# Fitting a minibinder to a FeoA-like domain protein

A surface that mixes hydrocarbon with charge poses a problem of placement. A binder must cover the nonpolar side chains while leaving each charged group with water or a partner. The site studied here, on a ferrous iron transporter FeoA-like domain-containing protein from Actinomycetota, was such a surface, with helical leucines close to arginines and glutamates. Binding was never measured, and every structure and effect described came from computational prediction.

Target sequence: MQDETRDICREDCEEAMEALYRFERDGRTATLSDLMQEPDLDGRPVADIVMELALNGQVELSGDSVSLTPRGRDIGHRIYSRHILAERLLRALGLRESCAHEEACRMEHILDDEAVAEATKRLDRFETMLDSGVQRLADASPGEYHVAFLATGRTQRRRLEDMGIGQGAQLRVWRKQPRGPVEVEAHGARLALGRGVATKILVAPHLNSNSDTQLDS

Starting binder, 66 residues: MSFFEDSIFSKEQQKKLGEILLKRAEEALKEGKLDPKGIFKFIKALLSLNFSDDLIDAFIRILEEF

Here is the predicted structure of the unmutated complex.
């Protein structure tokens, strides 16, 4: 029988390459035993996988050690990047790391490397801008803000955008009444926004141009 | 929203990713594990990646449970 052992699939190889990349990134050299203990490789034919990777010039074997070749490192980096993006999306939902990892493994096989590189860059940019300062407009103290995003349906979002309250728009909160509308200024015009709408407008503090030396331009 | 020009994922990728993300979000909601601040951040991530309005609206509906 040509297949007396379990057939090796693309996913088997990718999981092993990802694990090897993690070991290398952590400054460790994996042994075959280390790989057999990896949770993502549980139930997979690790020894056969490593031999397949070696035959493809992606890993080198030295005694019990398994290490990435330069070609293997490039491939492993791309696979690892897909995994990390998937985990970032799942973790944003508040999932625990263990749950996020398994689902991330399923998502990474849907992704392509070019989309992942661009998505990673966009998320990195927005995460450095969007921090713990995001709050609902209804909860905001008087002050200067910008609209981070609108958590409304499509029709209401369009109406707000027509009023000048779109993503990135500057808002000045004049005062917050205990009950009743939230009074804001947008584009030099004062508006009274109902509390129901104000709970769906998410804002972040606006950086003062006079106090900023690192965010110039 | 003109900060990002086009979606970076194909329609098929968005569908598959969306199904996974919605399933996990609904499960977390039933378990009481969703944090509204996390959902807000997640919707922002979807917007920055130019995901479809349908997926974003689905997460907005989940947010309305809070």
């Amino acid at each position: 029988m040509q297949d007396e052992t379990r057939d090796i699939c693309r996913e088997d190889c990718e999981e092993a390459m990802e694990a090897l990349y993690r070991f290398e990134r952590d400054g460790r050299t994996a042994t075959l035993s280390d790989l057999m203990q990896e949770p993502d490789l549980d139930g997979r034919p690790v020894a056969d996988i490593v031999m397949e990777l070696a035959l493809n010039g992606q890993v080198e074997l030295s005694g019990d050690s398994v290490s990435l070749t330069p070609r293997g490192r490039d491939i492993g980096h791309r696979i690892y990047s897909r995994h990390i993006l998937a985990e970032r999306l799942l973790r944003a939902l508040g999932l625990r790391e263990s749950c996020a990892h398994e689902e991330a493994c399923r998502m990474e096989h849907i992704l392509d490397d070019e989309a992942v590189a661009e998505a990673t860059k966009r998320l990195d940019r927005f995460e450095t801008m969007l921090d713990s300062g995001v709050q609902r407009l209804a909860d905001a103290s008087p002050g200067e803000y910008h609209v981070a995003f609108l958590a409304t349906g499509r029709t209401q979002r369009r109406r707000l955008e027509d009023m000048g309250i779109g993503q990135g728009a500057q808002l000045r909160v004049w005062r917050k009444q205990p009950r009743g509308p939230v009074e804001v200024e947008a584009h030099g015009a004062r508006l009274a926004l109902g509390r129901g709408v104000a709970t769906k407008i998410l804002v972040a503090p606006h950086l003062n141009s006079n106090s900023d030396t690192q965010l110039d331009s | 929203m003109s900060f990002f020009e086009d979606s970076i994922f194909s329609k098929e990728q968005q569908k598959k990713l969306g199904e996974i993300l919605l399933k996990r979000a609904e499960e977390a909601l039933k378990e009481g594990k969703l944090d509204p601040k996390g959902i807000f951040k997640f919707i922002k991530a979807l917007l920055s990646l130019n995901f479809s309005d349908d997926l974003i609206d689905a997460f907005i509906r989940i947010l309305e449970e809070f």

Each mutant carried one change in the binder and was compared with the template, the best design up to that point.

## The binder's helices and N-terminal loop

Changing alanine 45 to isoleucine gave a predicted gain. From helix 2, the alanine had only grazed target Leu123, whereas isoleucine packed against it. The longer hydrocarbon probably filled unused space, and this mutant became the template.

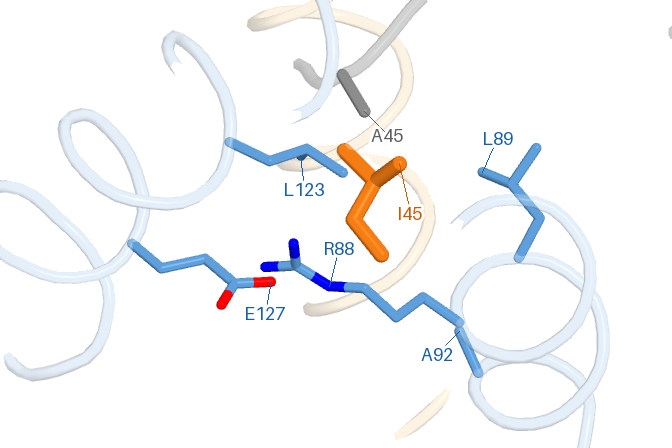
Alanine 45 to isoleucine near target Leu89 and Leu123, with the old side chain gray, the new one orange and target residues blue. Here and below, any dashes link polar atoms that lie close in one sampled model; the text counts only contacts that most of the models share.

A large predicted loss followed the change of phenylalanine 9 to serine. The ring had reached from the N-terminal loop to target Leu111, Ala115 and Ala119. The mutant could not be placed reliably, which suggested that a small polar group was no substitute on this nonpolar patch.

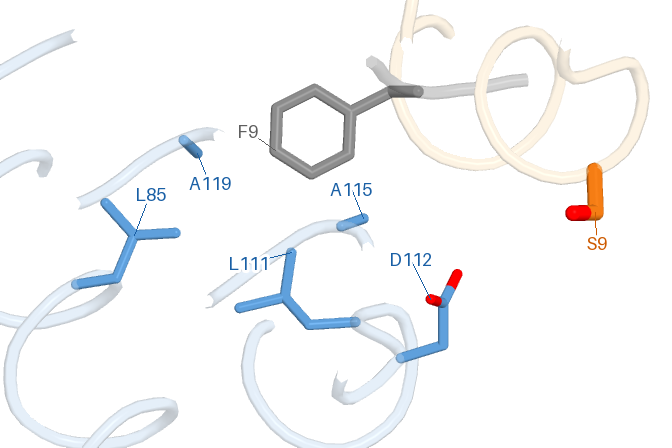
Phenylalanine 9 to serine, overlaid on the template's pose, near target Leu111, Ala115 and Ala119.

Phenylalanine 59 to tyrosine, in helix 3, also brought a large predicted loss. The original ring rested on target Leu93, and the mutant had no dependable binding geometry. The added hydroxyl may have lacked room or a hydrogen-bonding partner.

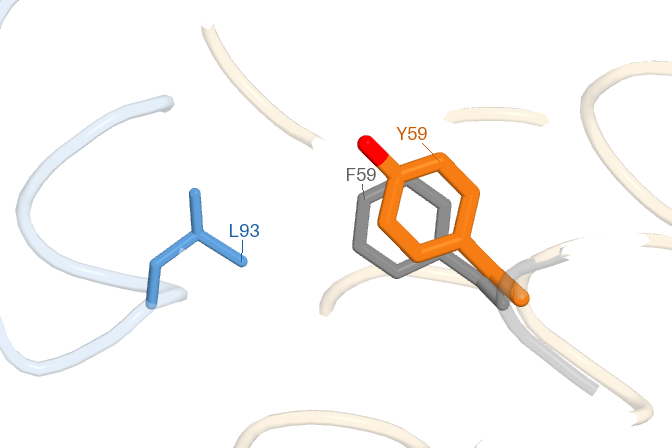
Phenylalanine 59 to tyrosine, overlaid on the template's pose, beside target Leu93.

When glutamine 13 was changed to tryptophan, the predicted loss was again large. This helix 1 glutamine had lain against target Ile110 and hydrogen-bonded to its backbone and to target Asp112. A bulky indole probably could not reproduce that arrangement, and the mutant's position on the target was uncertain.

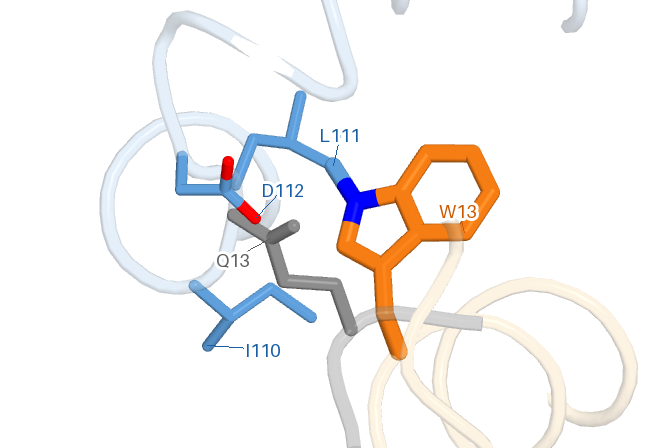
Glutamine 13 to tryptophan near target Ile110, Leu111 and Asp112.

Aspartate 54 to asparagine left the prediction essentially unchanged. Neither side chain made lasting contact with the target from helix 3. Elsewhere, binder Glu5 gained a salt bridge to target Arg122 but also approached the like-charged target Glu118. The template was retained.

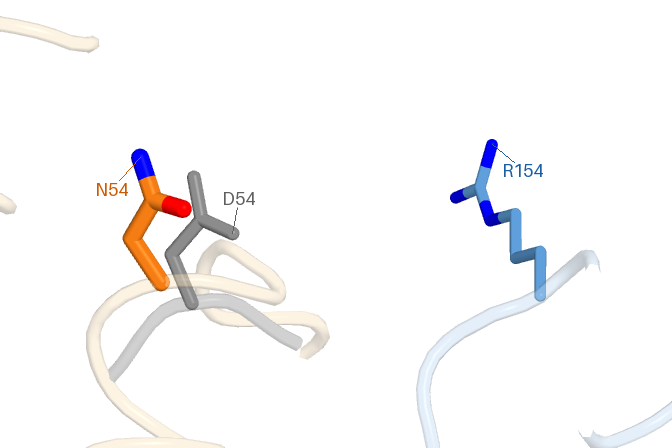
Aspartate 54 to asparagine, shown with target Arg154.

## Helix 1 and the end of helix 2

The change of alanine 25 to glutamate produced a large predicted loss. The helix 1 alanine had made only glancing contact with target Leu93, yet the mutant found no convincing fit. A carboxylate is costly to strip of water, and the neighboring leucine probably offered nothing in return.

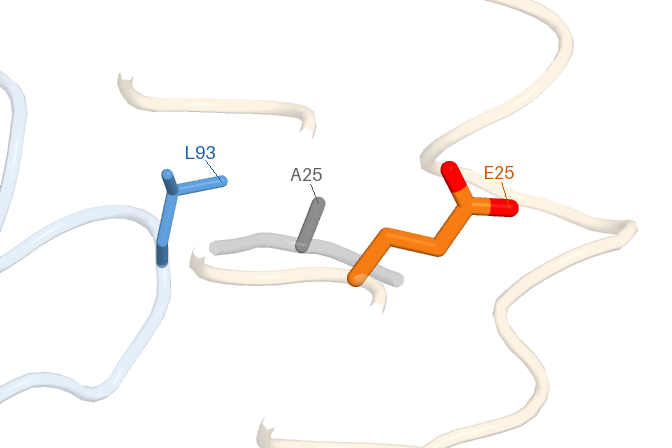
Alanine 25 to glutamate, overlaid on the template's pose, beside target Leu93.

Leucine 49 to isoleucine, in helix 2, was a predicted loss. Leucine had touched target Ala119 and Leu123, but its isomer kept only Ala119. Binder Ile8 and Leu21 also lost their packing against target Arg122 and Met107, respectively, and binder Lys33 neared the like-charged target Arg96. Moving the branch closer to the backbone apparently spoiled the fit.

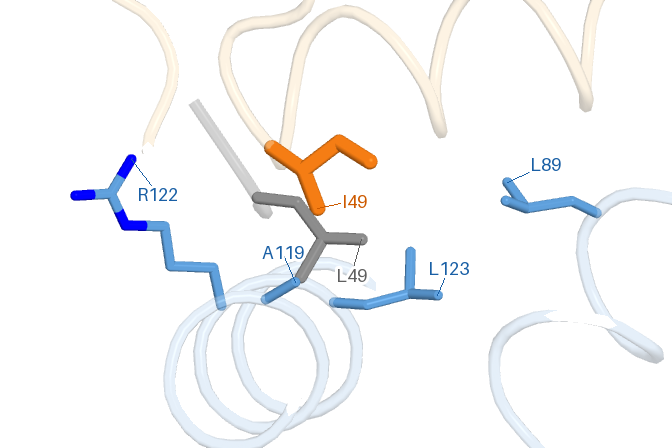
Leucine 49 to isoleucine near target Ala119, Arg122 and Leu123.

Changing arginine 24 to glutamine made little predicted difference. Both side chains lay against target Leu95 and Glu103, and glutamine added a hydrogen bond to the glutamate. However, the binder shifted, and its Leu47 left target Phe149. These effects may have canceled, and the arginine stayed in the template.

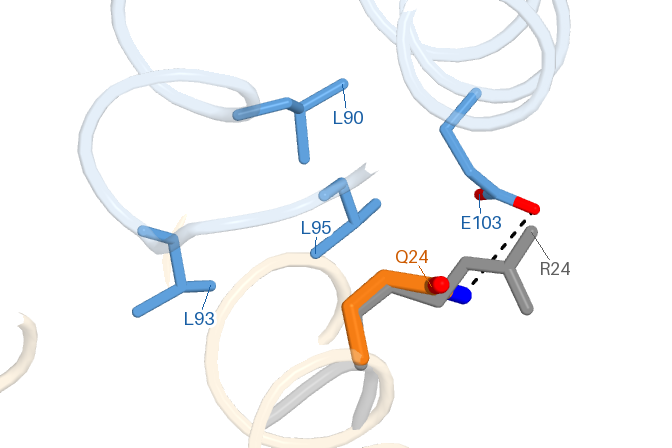
Arginine 24 to glutamine near target Leu95 and Glu103, with the template overlaid on the mutant's pose.

A predicted loss came with asparagine 50 to tryptophan, in the loop after helix 2. Asparagine had scarcely reached target Arg122, while the indole pressed against Arg122, Ala151 and Thr152. The binder moved, however, separating its Phe40 from target Leu202 and its Leu47 from target Phe149. The new contacts seemed to cost more than they supplied.

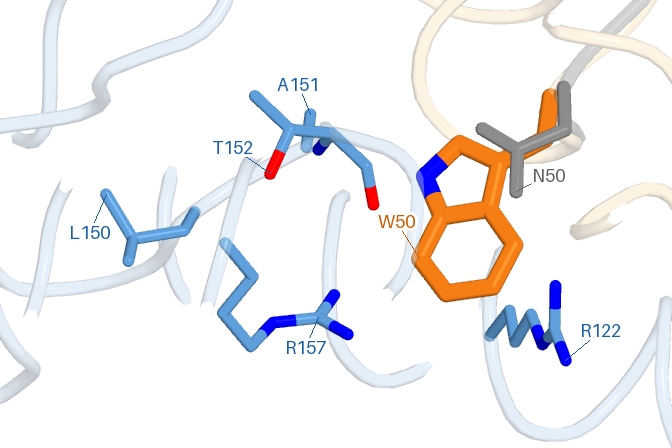
Asparagine 50 to tryptophan near target Arg122, Ala151 and Thr152, with the template overlaid on the mutant's pose.

Leucine 17 to phenylalanine, in helix 1, likewise gave a predicted loss. The ring met the same target residues as the leucine: Met107, Ile110 and Leu111. Binder Gln13, one turn away, lost its packing against target Ile110, so the larger side chain may have disturbed its neighbor.

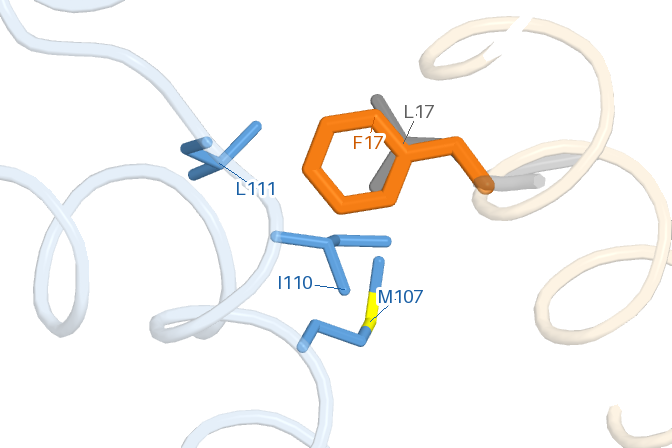
Leucine 17 to phenylalanine beside target Met107, Ile110 and Leu111.

## The surface around target Leu93

Reducing phenylalanine 42 to glycine caused a predicted loss. From helix 2, the ring had covered target Leu89, Ala92 and Leu93, whereas glycine made only a hydrogen bond between its backbone and that of Ala92. New salt bridges from binder Glu5 to target Arg122 and Arg125 apparently could not replace the nonpolar packing.

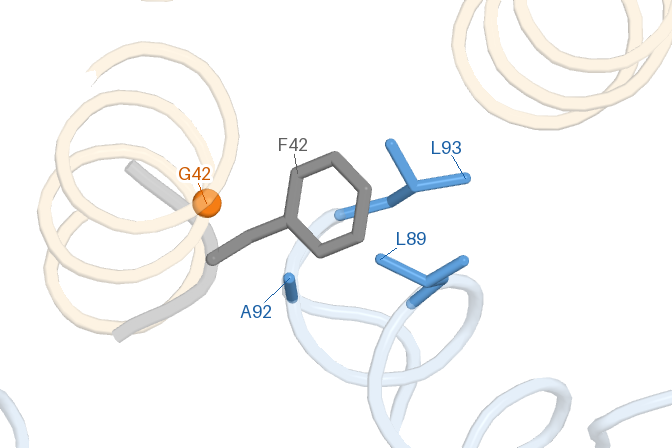
Phenylalanine 42 to glycine near target Leu89, Ala92 and Leu93.

For leucine 34 to glutamate, the predicted loss was large. This loop leucine had just brushed target Leu93, and the mutant had no well-defined placement. So light a contact explained little, although the charge may have been unwelcome there, or the leucine may have supported the binder's own fold.

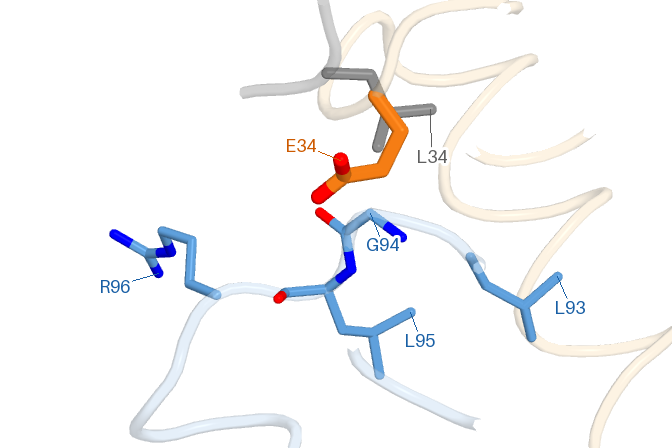
Leucine 34 to glutamate near target Leu93, Gly94, Leu95 and Arg96.

Phenylalanine 42 to tyrosine resulted in a predicted loss. The ring still covered target Leu89, Ala92 and Leu93, and a hydrogen bond to the Leu89 backbone was added. The contacts alone did not explain the result, but burying the hydroxyl may have cost more than the bond returned. With the glycine mutant, this pointed to a position suited to a large, wholly nonpolar side chain.

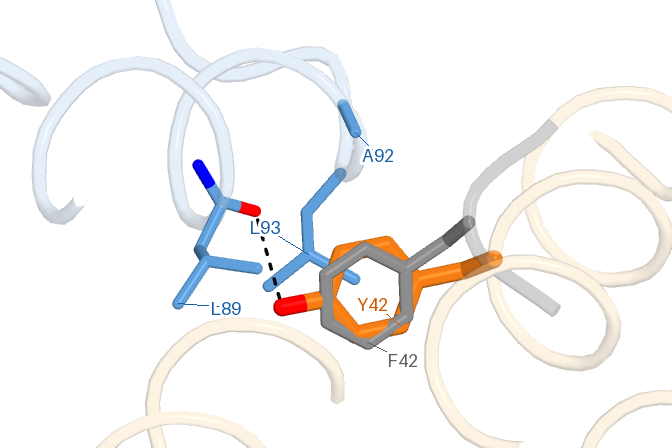
Phenylalanine 42 to tyrosine beside target Leu89, Ala92 and Leu93.

Changing alanine 25 to aspartate led to a large predicted loss. Where alanine had sat lightly against target Leu93, the shorter acid, like glutamate, yielded no reliable complex. Either the charge or any extra bulk could have been responsible, since no neutral replacement was tried.

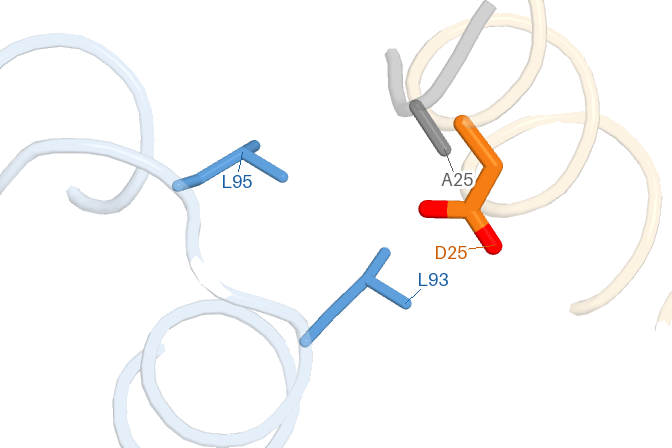
Alanine 25 to aspartate near target Leu93 and Leu95.

## The target-facing sides of helices 1 and 2

Leucine 17 to arginine incurred a large predicted loss. The leucine had nestled among target Met107, Ile110 and Leu111, and the mutant could not be positioned with confidence. Arginine brought charge as well as size to this nonpolar patch, which may explain why it fared worse than phenylalanine.

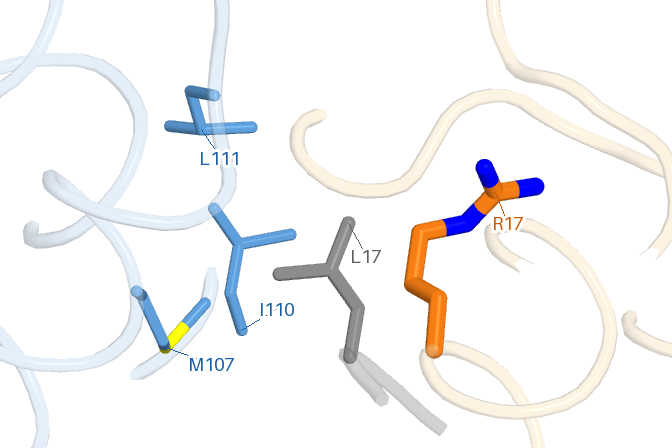
Leucine 17 to arginine, overlaid on the template's pose, near target Met107, Ile110 and Leu111.

Changing serine 48 to valine yielded a predicted gain. In helix 2, serine had touched target Phe126. Valine instead packed against target Arg122 and Leu123, with a backbone hydrogen bond to Arg122, while binder Phe4 and Leu47 reached target Phe149 and Ala151, respectively. Its methyl groups probably suited the leucine and the hydrocarbon stem of the arginine. This mutant, which also carried Ile45, became the template.

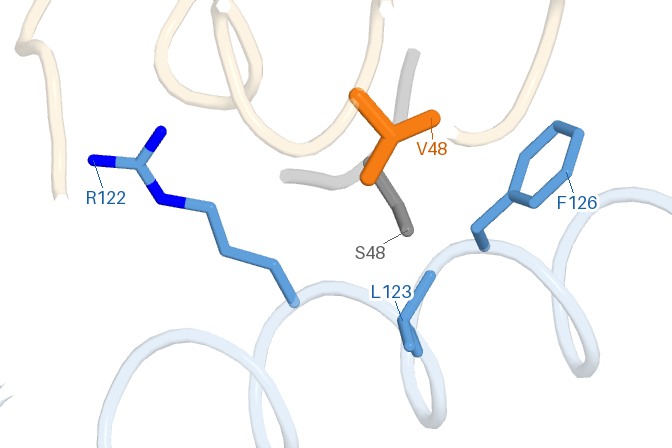
Serine 48 to valine near target Arg122, Leu123 and Phe126.

With leucine 49 changed to arginine, there was a large predicted loss. No credible arrangement replaced the one in which leucine met target Ala119 and Leu123. A positive charge on nonpolar surface, close to target Arg122, was a likely cause. Together with the isoleucine mutant, this suggested that both shape and hydrophobicity mattered here.

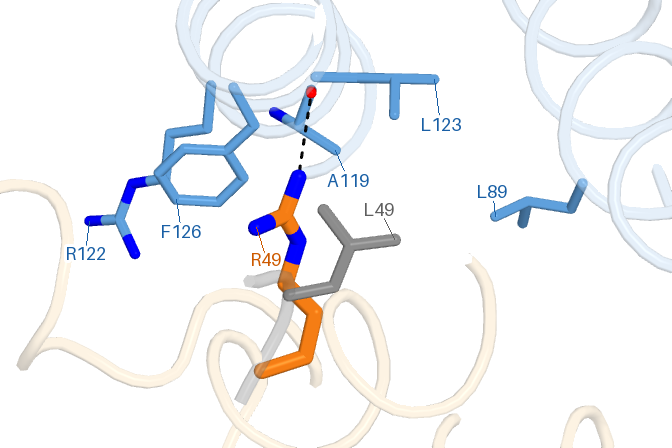
Leucine 49 to arginine near target Ala119, Arg122 and Leu123.

Alanine 28 to serine, in helix 1, produced a predicted gain. Alanine had hardly met target Leu95, whereas serine hydrogen-bonded to the backbone of target Leu93. Binder Arg24 and Leu34 also settled onto Leu93. In exchange, binder Ile20 and Arg24 lost packing against target Glu103, binder Phe40 left target Arg136, and binder Lys33 approached the like-charged target Arg96. The small hydroxyl probably helped by finding a partner without crowding its neighbors, and the change was kept.

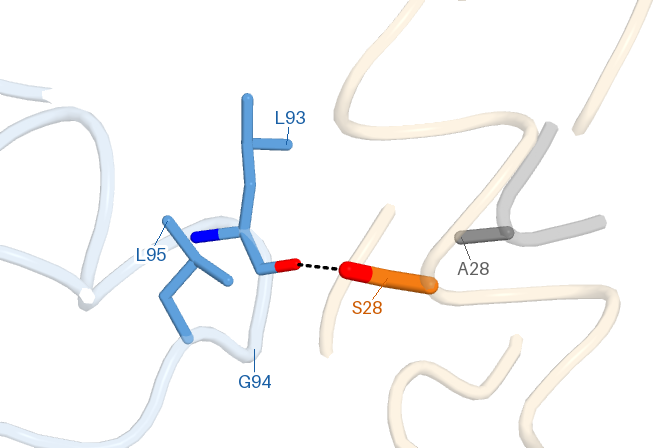
Alanine 28 to serine near target Leu93, Gly94 and Leu95.

## What the site asked of a binder

The best design combined Ser28, Ile45 and Val48. It showed a large predicted gain over the starting binder, and its interface was modeled with confidence.

Final sequence: MSFFEDSIFSKEQQKKLGEILLKRAEESLKEGKLDPKGIFKFIKILLVLNFSDDLIDAFIRILEEF

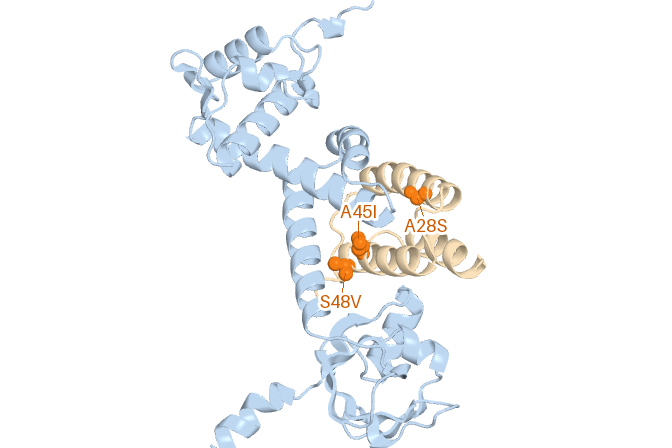
The final complex, with the target pale blue, the binder pale orange and the changed side chains as orange spheres.

The predictions favored closely fitted nonpolar side chains across most of the interface. Binder Ile45, Val48 and Leu49 clustered along the target helix bearing Ala119, Arg122 and Leu123. Binder Phe9 and Leu17 covered the surface around target Leu111, while binder Phe42 and Phe59, with Ala25 and Leu34 nearby, surrounded target Leu93. Polar groups were favored where they suited a specific partner, as binder Gln13 did at target Ile110 and Asp112, and binder Ser28 at the target Leu93 backbone. Binder positions 24 and 54 tolerated neutral amides.

The changes to avoid, on these predictions, were charges at binder positions 17, 25, 34 and 49, hydroxyls on the rings at 42 and 59, and removal of the rings at 9 and 42. Larger aromatic side chains at 13, 17 and 50 were also disfavored, as was isoleucine in place of leucine at 49.